A protein surface that mixes oily and polar side chains poses a two-part chemical problem. A binder has to cover the hydrophobic groups closely enough to exclude water, while leaving nearby charges and amides either solvated or paired. Our site on S100-A8, a calcium-binding protein of innate immunity, is such a surface: mostly helical, with leucine, isoleucine and phenylalanine set among glutamate, asparagine, glutamine and lysine.

The target sequence is: MLTELEKALNSIIDVYHKYSLIKGNFHAVYRDDLKKLLETECPQYIRKKGADVWFKELDINTDGAVNFQEFLILVIKMGVAAHKKSHEESHKE

The starting design is a 66-residue minibinder: SSPAMDAKIRFFIRNYELLIRMLRRKIREYEAAGDSKENRAIIADHREIIRGAEILIRMFKAHLAQ

Computed backbone of the complex, before any changes:
């Protein structure tokens, strides 16, 4: 039996592989594959930055592809943005 | 949690640890490249990502301890 957290972790892995497998290198999401990933999987407040800007930000080692560790940057930024929206009314000093 | 789930959690922990090491290396490179408004912004962004990854690692480790 899978918990909701387990399902979420599986989904993150599955999303990455859906796009890394397009060209047969499951360790790499290329620029055009990242564009498809953003358009299909991400909300507008993420997509609006643009695929070229995201690719430059995610390709930390500048090898022309986004590996899984670099993809986790996107996951973190989406999670932080989503979490912030859910807690907009509460700020303590 | 099951042994298969624990292995998956450890996989994510390891990948977040690798990401942190990569980002810390990049921060050192930007610091050595000189002080500029652009470099300070990139460094701040990398530090924020590291903080998020560290929180996630702590949450995953707490889950493994259950």
């Amino acid at each position: 039996m899978l918990t909701e957290l387990e399902k979420a972790l599986n989904s993150i892995i599955d999303v990455y592989h859906k796009y890394s497998l397009i060209k047969g290198n499951f360790h790499a999401v290329y620029r055009d594959d990242l564009k498809k990933l953003l358009e299909t999987e991400c909300p507008q407040y993420i997509r609006k930055k643009g695929a070229d800007v995201w690719f430059k930000e995610l390709d930390i080692n500048t090898d022309g592809a986004v590996n899984f560790q670099e993809f986790l940057i996107l996951v973190i930024k989406m999670g932080v943005a989503a979490h912030k929206k859910s807690h907009e009314e509460s700020h303590k000093e | 949690s099951s042994p298969a789930m624990d292995a998956k959690i450890r996989f994510f922990i390891r990948n977040y640890e690798l990401l942190i090491r990569m980002l810390r290396r990049k921060i050192r490179e930007y610091e050595a490249a000189g002080d500029s408004k652009e470099n300070r912004a990139i460094i701040a962004d990398h530090r924020e990502i590291i903080r998020g990854a560290e929180i996630l690692i702590r949450m995953f480790k707490a889950h493994l301890a259950q």

Every structure and binding outcome here is computed, not measured. The binder meets the target with two helices, the first supplying most of the contacts. Each candidate makes one mutation in the working design, meaning the best binder so far.

We begin with tyrosine in place of Asp45, a residue on the binder's second helix that forms a salt bridge with the target's Lys77. This variant is predicted to bind less tightly than the working design, so aspartate stays. The tyrosine cannot be placed reliably, but a neutral ring cannot reproduce a charge pair, which may explain the loss.

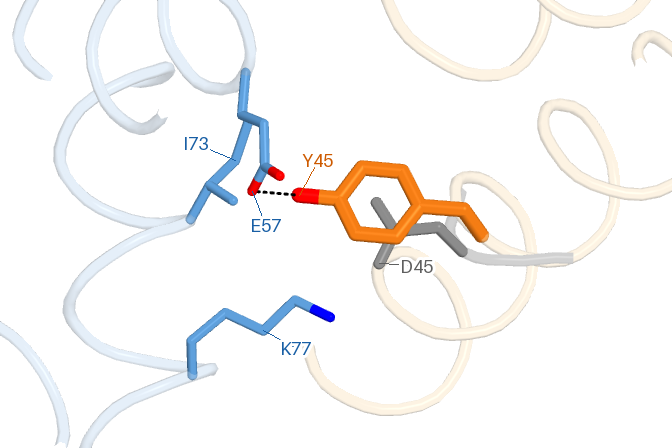
Tyrosine in place of Asp45, with the old side chain in gray, the new one in orange, and target residues Glu57, Ile73 and Lys77 in blue. Throughout, dashed lines are the polar contacts of just the one model drawn; a bond that most other predictions lack is treated as absent in the text.

Farther along that helix comes arginine in place of Phe60, whose ring rests against the target's Leu9. In predicted binding, this is a large step backward, and it is dropped. No dependable bound structure emerges. A charged side chain is probably a poor substitute for an oily ring beside leucine.

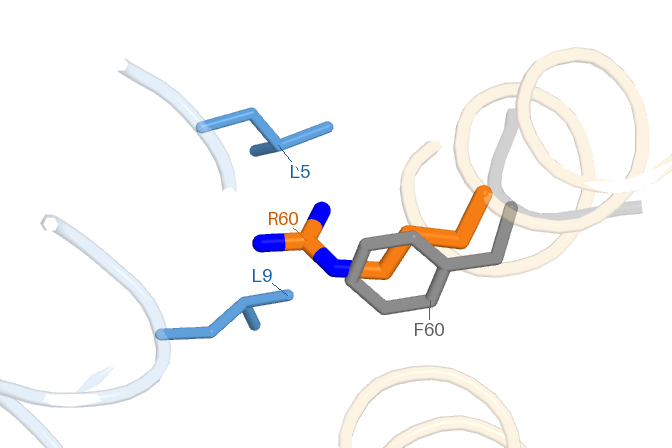
Arginine in place of Phe60, near the target's Leu5 and Leu9.

On the first helix, the next candidate has glutamate in place of Lys8, which hydrogen-bonds to the target's Asn10 and lies against its Ile13. The mutation hurts modelled binding, and lysine stays. Glutamate only grazes those two residues. Being shorter, it likely lacks both the reach of lysine's hydrocarbon stem and its ability to donate a hydrogen bond.

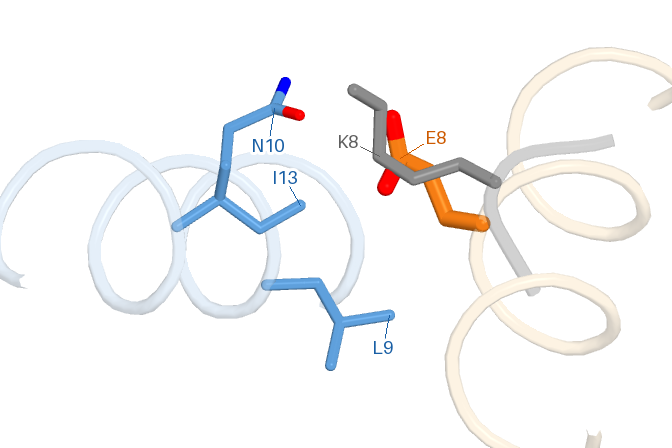
Glutamate in place of Lys8, with the target's Leu9, Asn10 and Ile13.

Next is aspartate in place of Leu19, a first-helix residue nestled against the target's Gln69 and Ile73. This variant is expected to bind far less tightly and is set aside. Its position on the target is uncertain, but the likely cost is stripping water from a charge where leucine offered a hydrophobic contact.

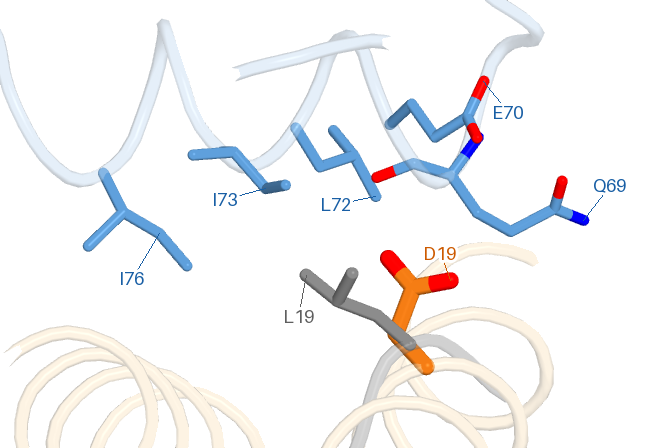
Aspartate in place of Leu19, overlaid on the working design's pose, with target residues including Gln69, Leu72 and Ile73.

Another candidate puts arginine in place of Phe12, which reaches from the first helix into a cluster of the target's Leu9, Ile12, Ile13, Phe68 and Leu72. For computed binding this is a major setback, so phenylalanine stays. There is no trustworthy structure to inspect, though this nonpolar cluster presumably offers little to compensate a buried charge.

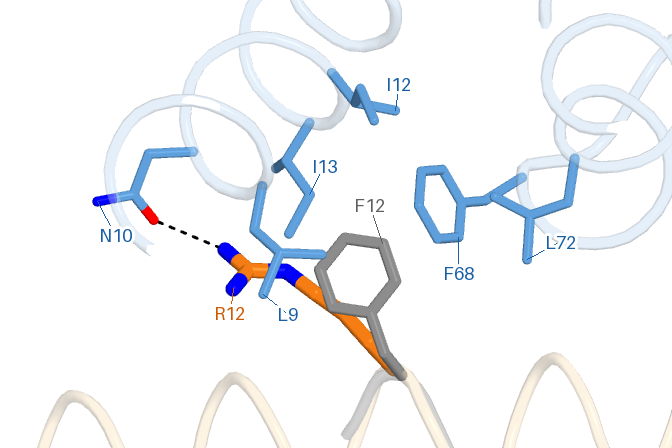
Arginine in place of Phe12, among the target's Leu9, Ile12, Ile13, Phe68 and Leu72.

Now consider methionine in place of Ala53, a second-helix residue that only brushes the target's Ile76. The mutation badly hurts predicted binding and is discarded. The new contacts are unresolved. One possibility is that alanine occupies a tight space, where a longer side chain would crowd the target or the binder's own helices.

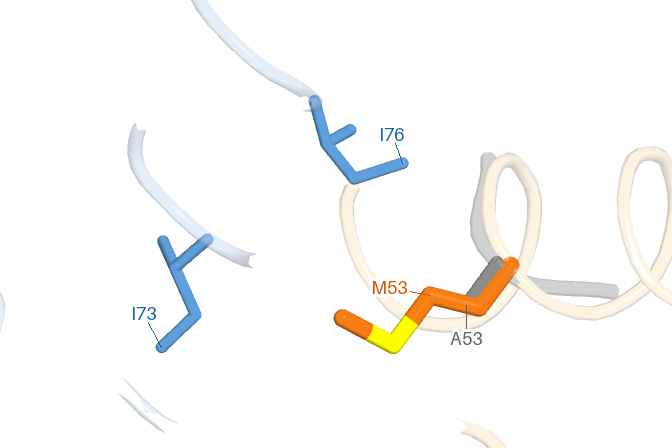
Methionine in place of Ala53, beside the target's Ile73 and Ile76.

Back on the first helix comes leucine in place of Phe12, the ring seated in the target's hydrophobic cluster. The variant is predicted to bind less tightly and is not kept. Leucine still meets the target's Leu9, Ile13 and Phe68 but misses Ile12 and Leu72. Elsewhere, binder Met5 picks up target Leu2, and binder His63 picks up target Glu6. Those additions apparently cannot make up for a less completely filled cluster.

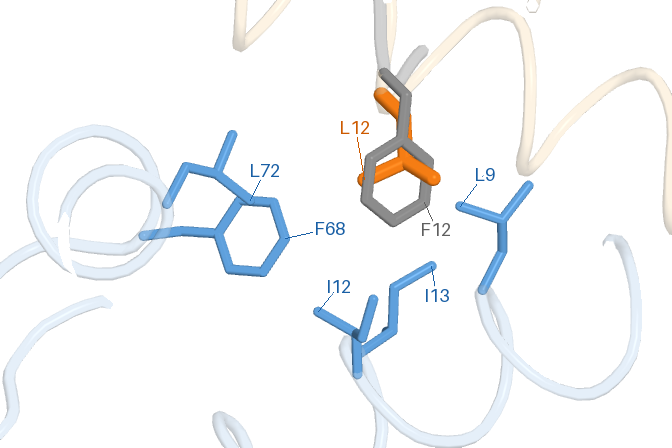
Leucine in place of Phe12, with the target's Leu9, Ile12, Ile13, Phe68 and Leu72.

The next mutation is serine in place of Leu18, which leans from the first helix onto the target's Gln69. In modelled binding it is a step backward, leaving the working design unchanged. The bound arrangement is unclear, but serine may be too small and polar to cover the carbon portion of the glutamine side chain.

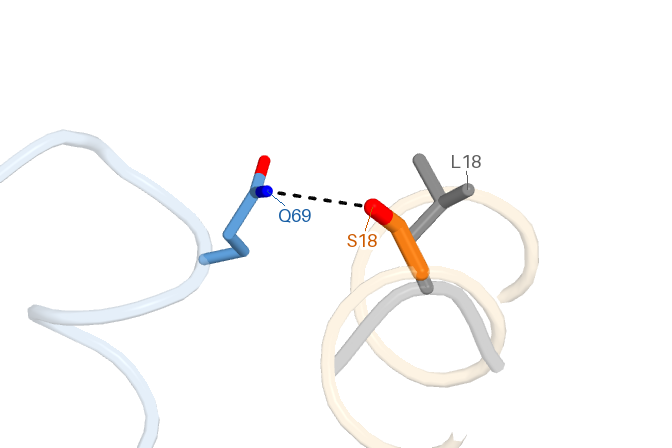
Serine in place of Leu18, next to the target's Gln69.

The same position then receives isoleucine in place of Leu18, again changing the residue against the target's Gln69. This helps predicted binding, and Ile18 joins the working design. Isoleucine touches the same glutamine, so the contacts alone do not explain the gain. Its different branching may give a closer fit while preserving the bulk that serine lacks.

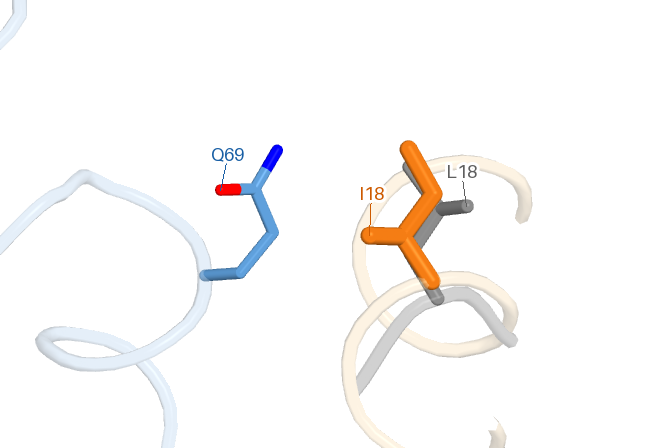
Isoleucine in place of Leu18, next to the target's Gln69.

With Ile18 carried forward, the next candidate has proline in place of Asp45, the salt-bridge partner of the target's Lys77. It is computed to bind far less tightly and is dropped. No reliable complex is available. Proline removes the charge and also lacks the backbone hydrogen that helices use for bonding, so it may distort the second helix too.

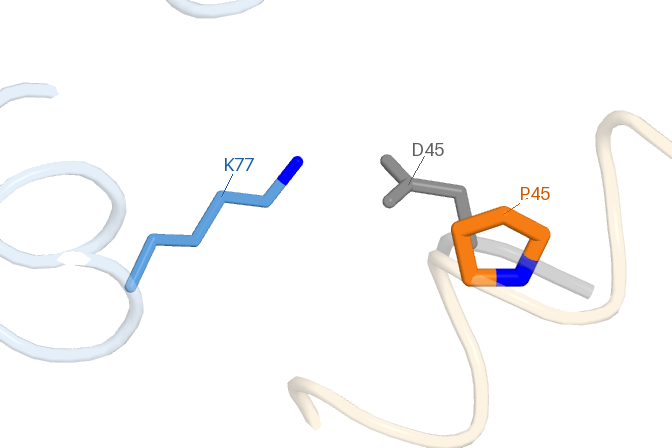
Proline in place of Asp45, near the target's Lys77.

Next comes threonine in place of Met22, which extends from the first helix to the target's Glu70 and its loop residue Ile60. In predicted binding, this is a large loss, and methionine stays. Threonine loses Glu70 and makes only glancing contact with Ile60. A short, branched side chain probably cannot span the gap that flexible methionine crosses.

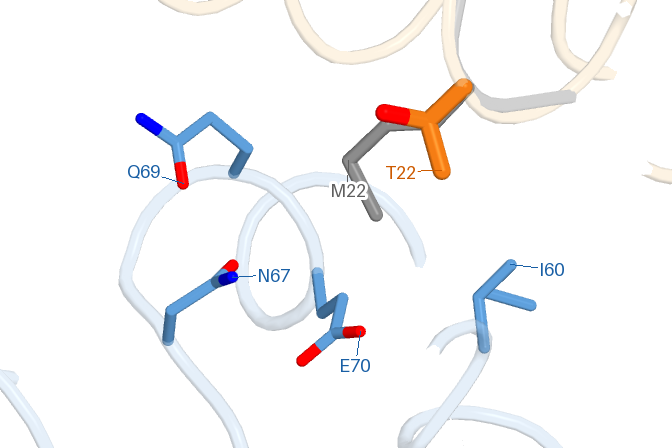
Threonine in place of Met22, with the target's Ile60, Asn67, Gln69 and Glu70.

Another candidate carries tryptophan in place of Asp45, again replacing the charge opposite the target's Lys77. The mutation severely weakens modelled binding and is not retained. Tryptophan settles against the target's Glu57, and the salt bridge is gone. Tyrosine, proline and tryptophan all remove the negative charge, suggesting that the pairing is worth more here than added bulk.

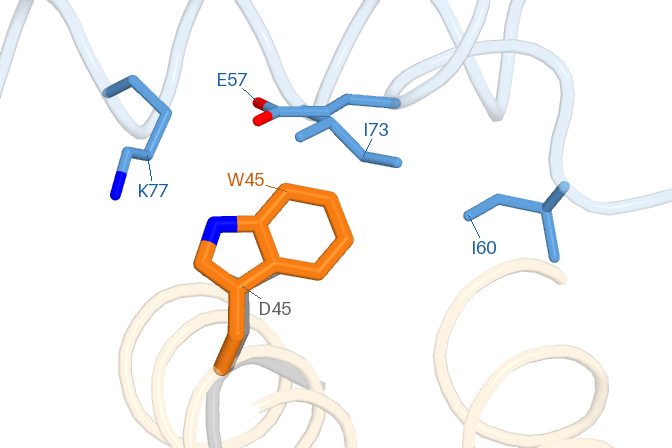
Tryptophan in place of Asp45, with the target's Glu57, Ile60, Ile73 and Lys77.

Also on the second helix is asparagine in place of Phe60, the ring covering the target's Leu9. This variant is predicted to bind much less tightly, so phenylalanine remains. Asparagine scarcely reaches the target's Leu5 and Leu9. Binder Met5 gains target Leu2, while binder Tyr16 loses target Ile76, hinting at a shift across the interface. As with arginine, the likely problem is giving up a large hydrophobic surface for a polar group.

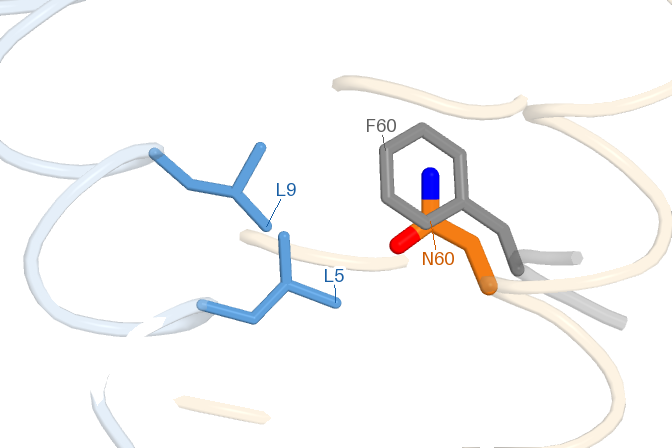
Asparagine in place of Phe60, near the target's Leu5 and Leu9.

Then comes histidine in place of Ala53, whose methyl group sits just within reach of the target's Ile76. For computed binding this is a long step backward, and alanine stays. The histidine's contacts cannot be assigned with confidence. Since chemically different methionine fares similarly, size is the simplest shared explanation.

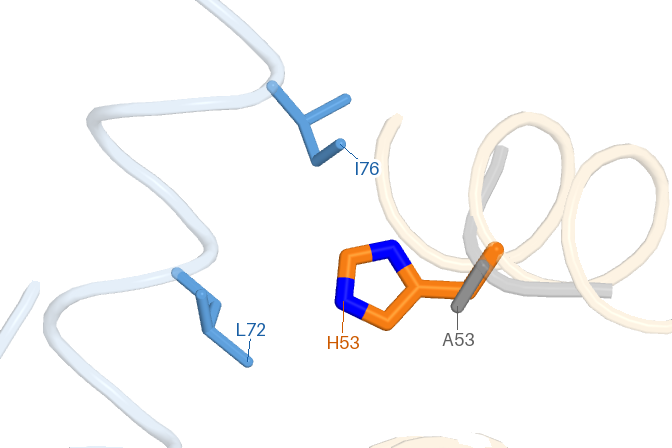
Histidine in place of Ala53, beside the target's Leu72 and Ile76.

Near the start of the first helix, a candidate puts leucine in place of Met5, which in the working design touches the target's Glu6 and Leu9. The mutation improves predicted binding and is carried forward alongside Ile18. Leucine keeps Glu6 but loses Leu9, so the contacts offer no clear reason for the gain. Being less flexible than methionine, it may give up less freedom on binding.

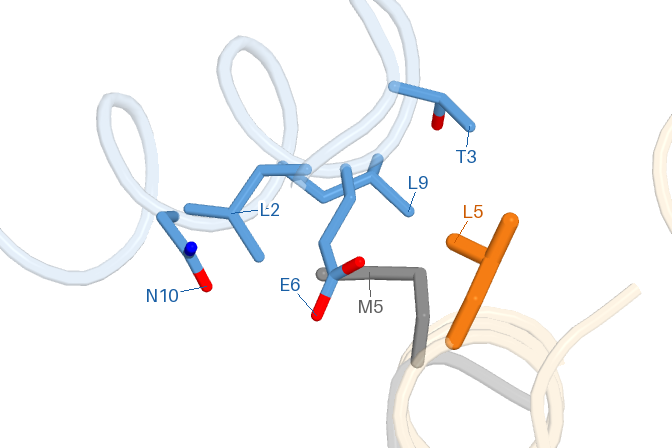
Leucine in place of Met5, with the target's Leu2, Thr3, Glu6, Leu9 and Asn10.

On this updated background comes leucine in place of Phe12 again, with the ring still contacting the target's Leu9, Ile12, Ile13, Phe68 and Leu72. The variant is expected to bind far less tightly and is discarded. This time it has no well-defined placement. Underfilling the cluster remains the likely cause, and the larger penalty suggests that a mutation's cost can depend on the surrounding design.

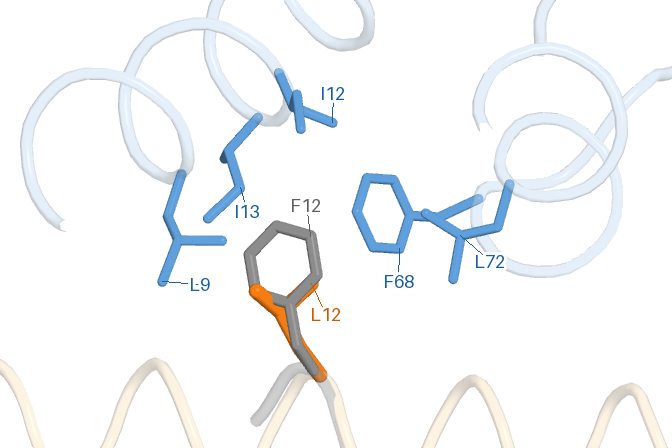
Leucine in place of Phe12, among the target's Leu9, Ile12, Ile13, Phe68 and Leu72.

One helical turn away is leucine in place of Tyr16, whose ring lies against the target's Leu72 and Ile76. In predicted binding this is an improvement, and Leu16 enters the working design. Leucine retains only the Leu72 contact, so added contacts are not the explanation. A compact, helix-favoring side chain without a hydroxyl may simply suit this oily spot better.

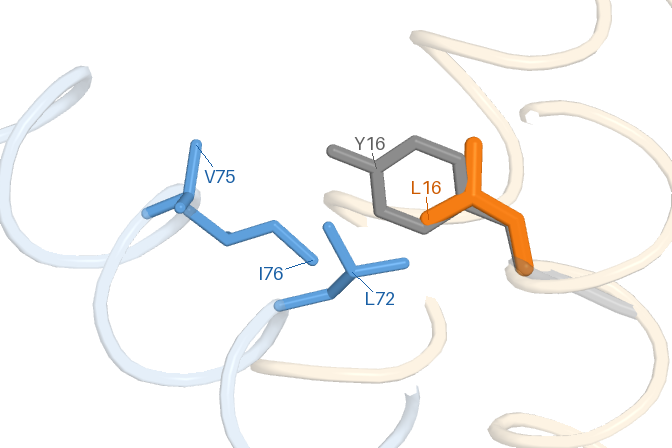
Leucine in place of Tyr16, with the target's Leu72, Val75 and Ile76.

The best design overall combines leucine in place of Met5, leucine in place of Tyr16 and isoleucine in place of Leu18. It is predicted to bind far better than the starting design, and its interface is modelled with confidence.

Its sequence is: SSPALDAKIRFFIRNLEILIRMLRRKIREYEAAGDSKENRAIIADHREIIRGAEILIRMFKAHLAQ

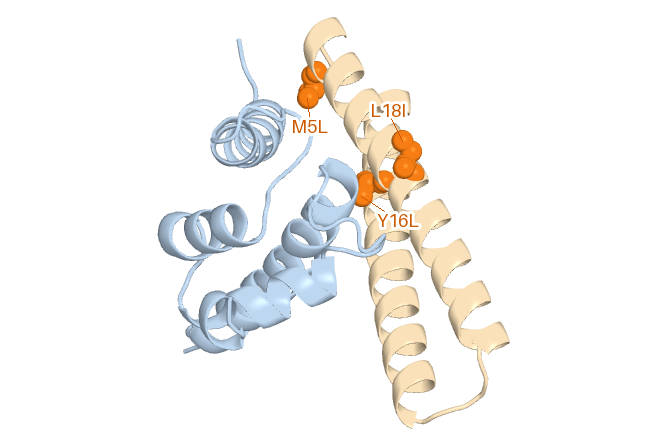
The whole final complex, with the target in pale blue, the binder in pale orange, and side chains that differ from the start as orange spheres.

For S100-A8, the predictions favor a well-fitted hydrophobic face on the binder's first helix. At its center is Phe12, whose aromatic ring fills the cluster around the target's Ile12, Phe68 and Leu72. Binder Leu19 supplies a nonpolar contact with target Gln69 and Ile73, and Met22 supplies the length to reach target Ile60. Around these, branched aliphatic side chains are preferred: leucine at binder positions 5 and 16, and isoleucine at 18. On the second helix, Phe60 provides a large hydrophobic cover for target Leu9.

The predictions also favor keeping specific polar partners, with binder Lys8 donating a hydrogen bond to target Asn10 and binder Asp45 pairing with target Lys77. The binder's Phe11, Asn15, Leu23, Lys26, Ile49 and His63 contact the target in the final model too, although no candidate tests them. The changes to avoid are charged or small polar residues at the hydrophobic contacts, a smaller side chain at position 12, loss of either polar pairing, and bulk at position 53, where alanine is favored even though it hardly meets the target.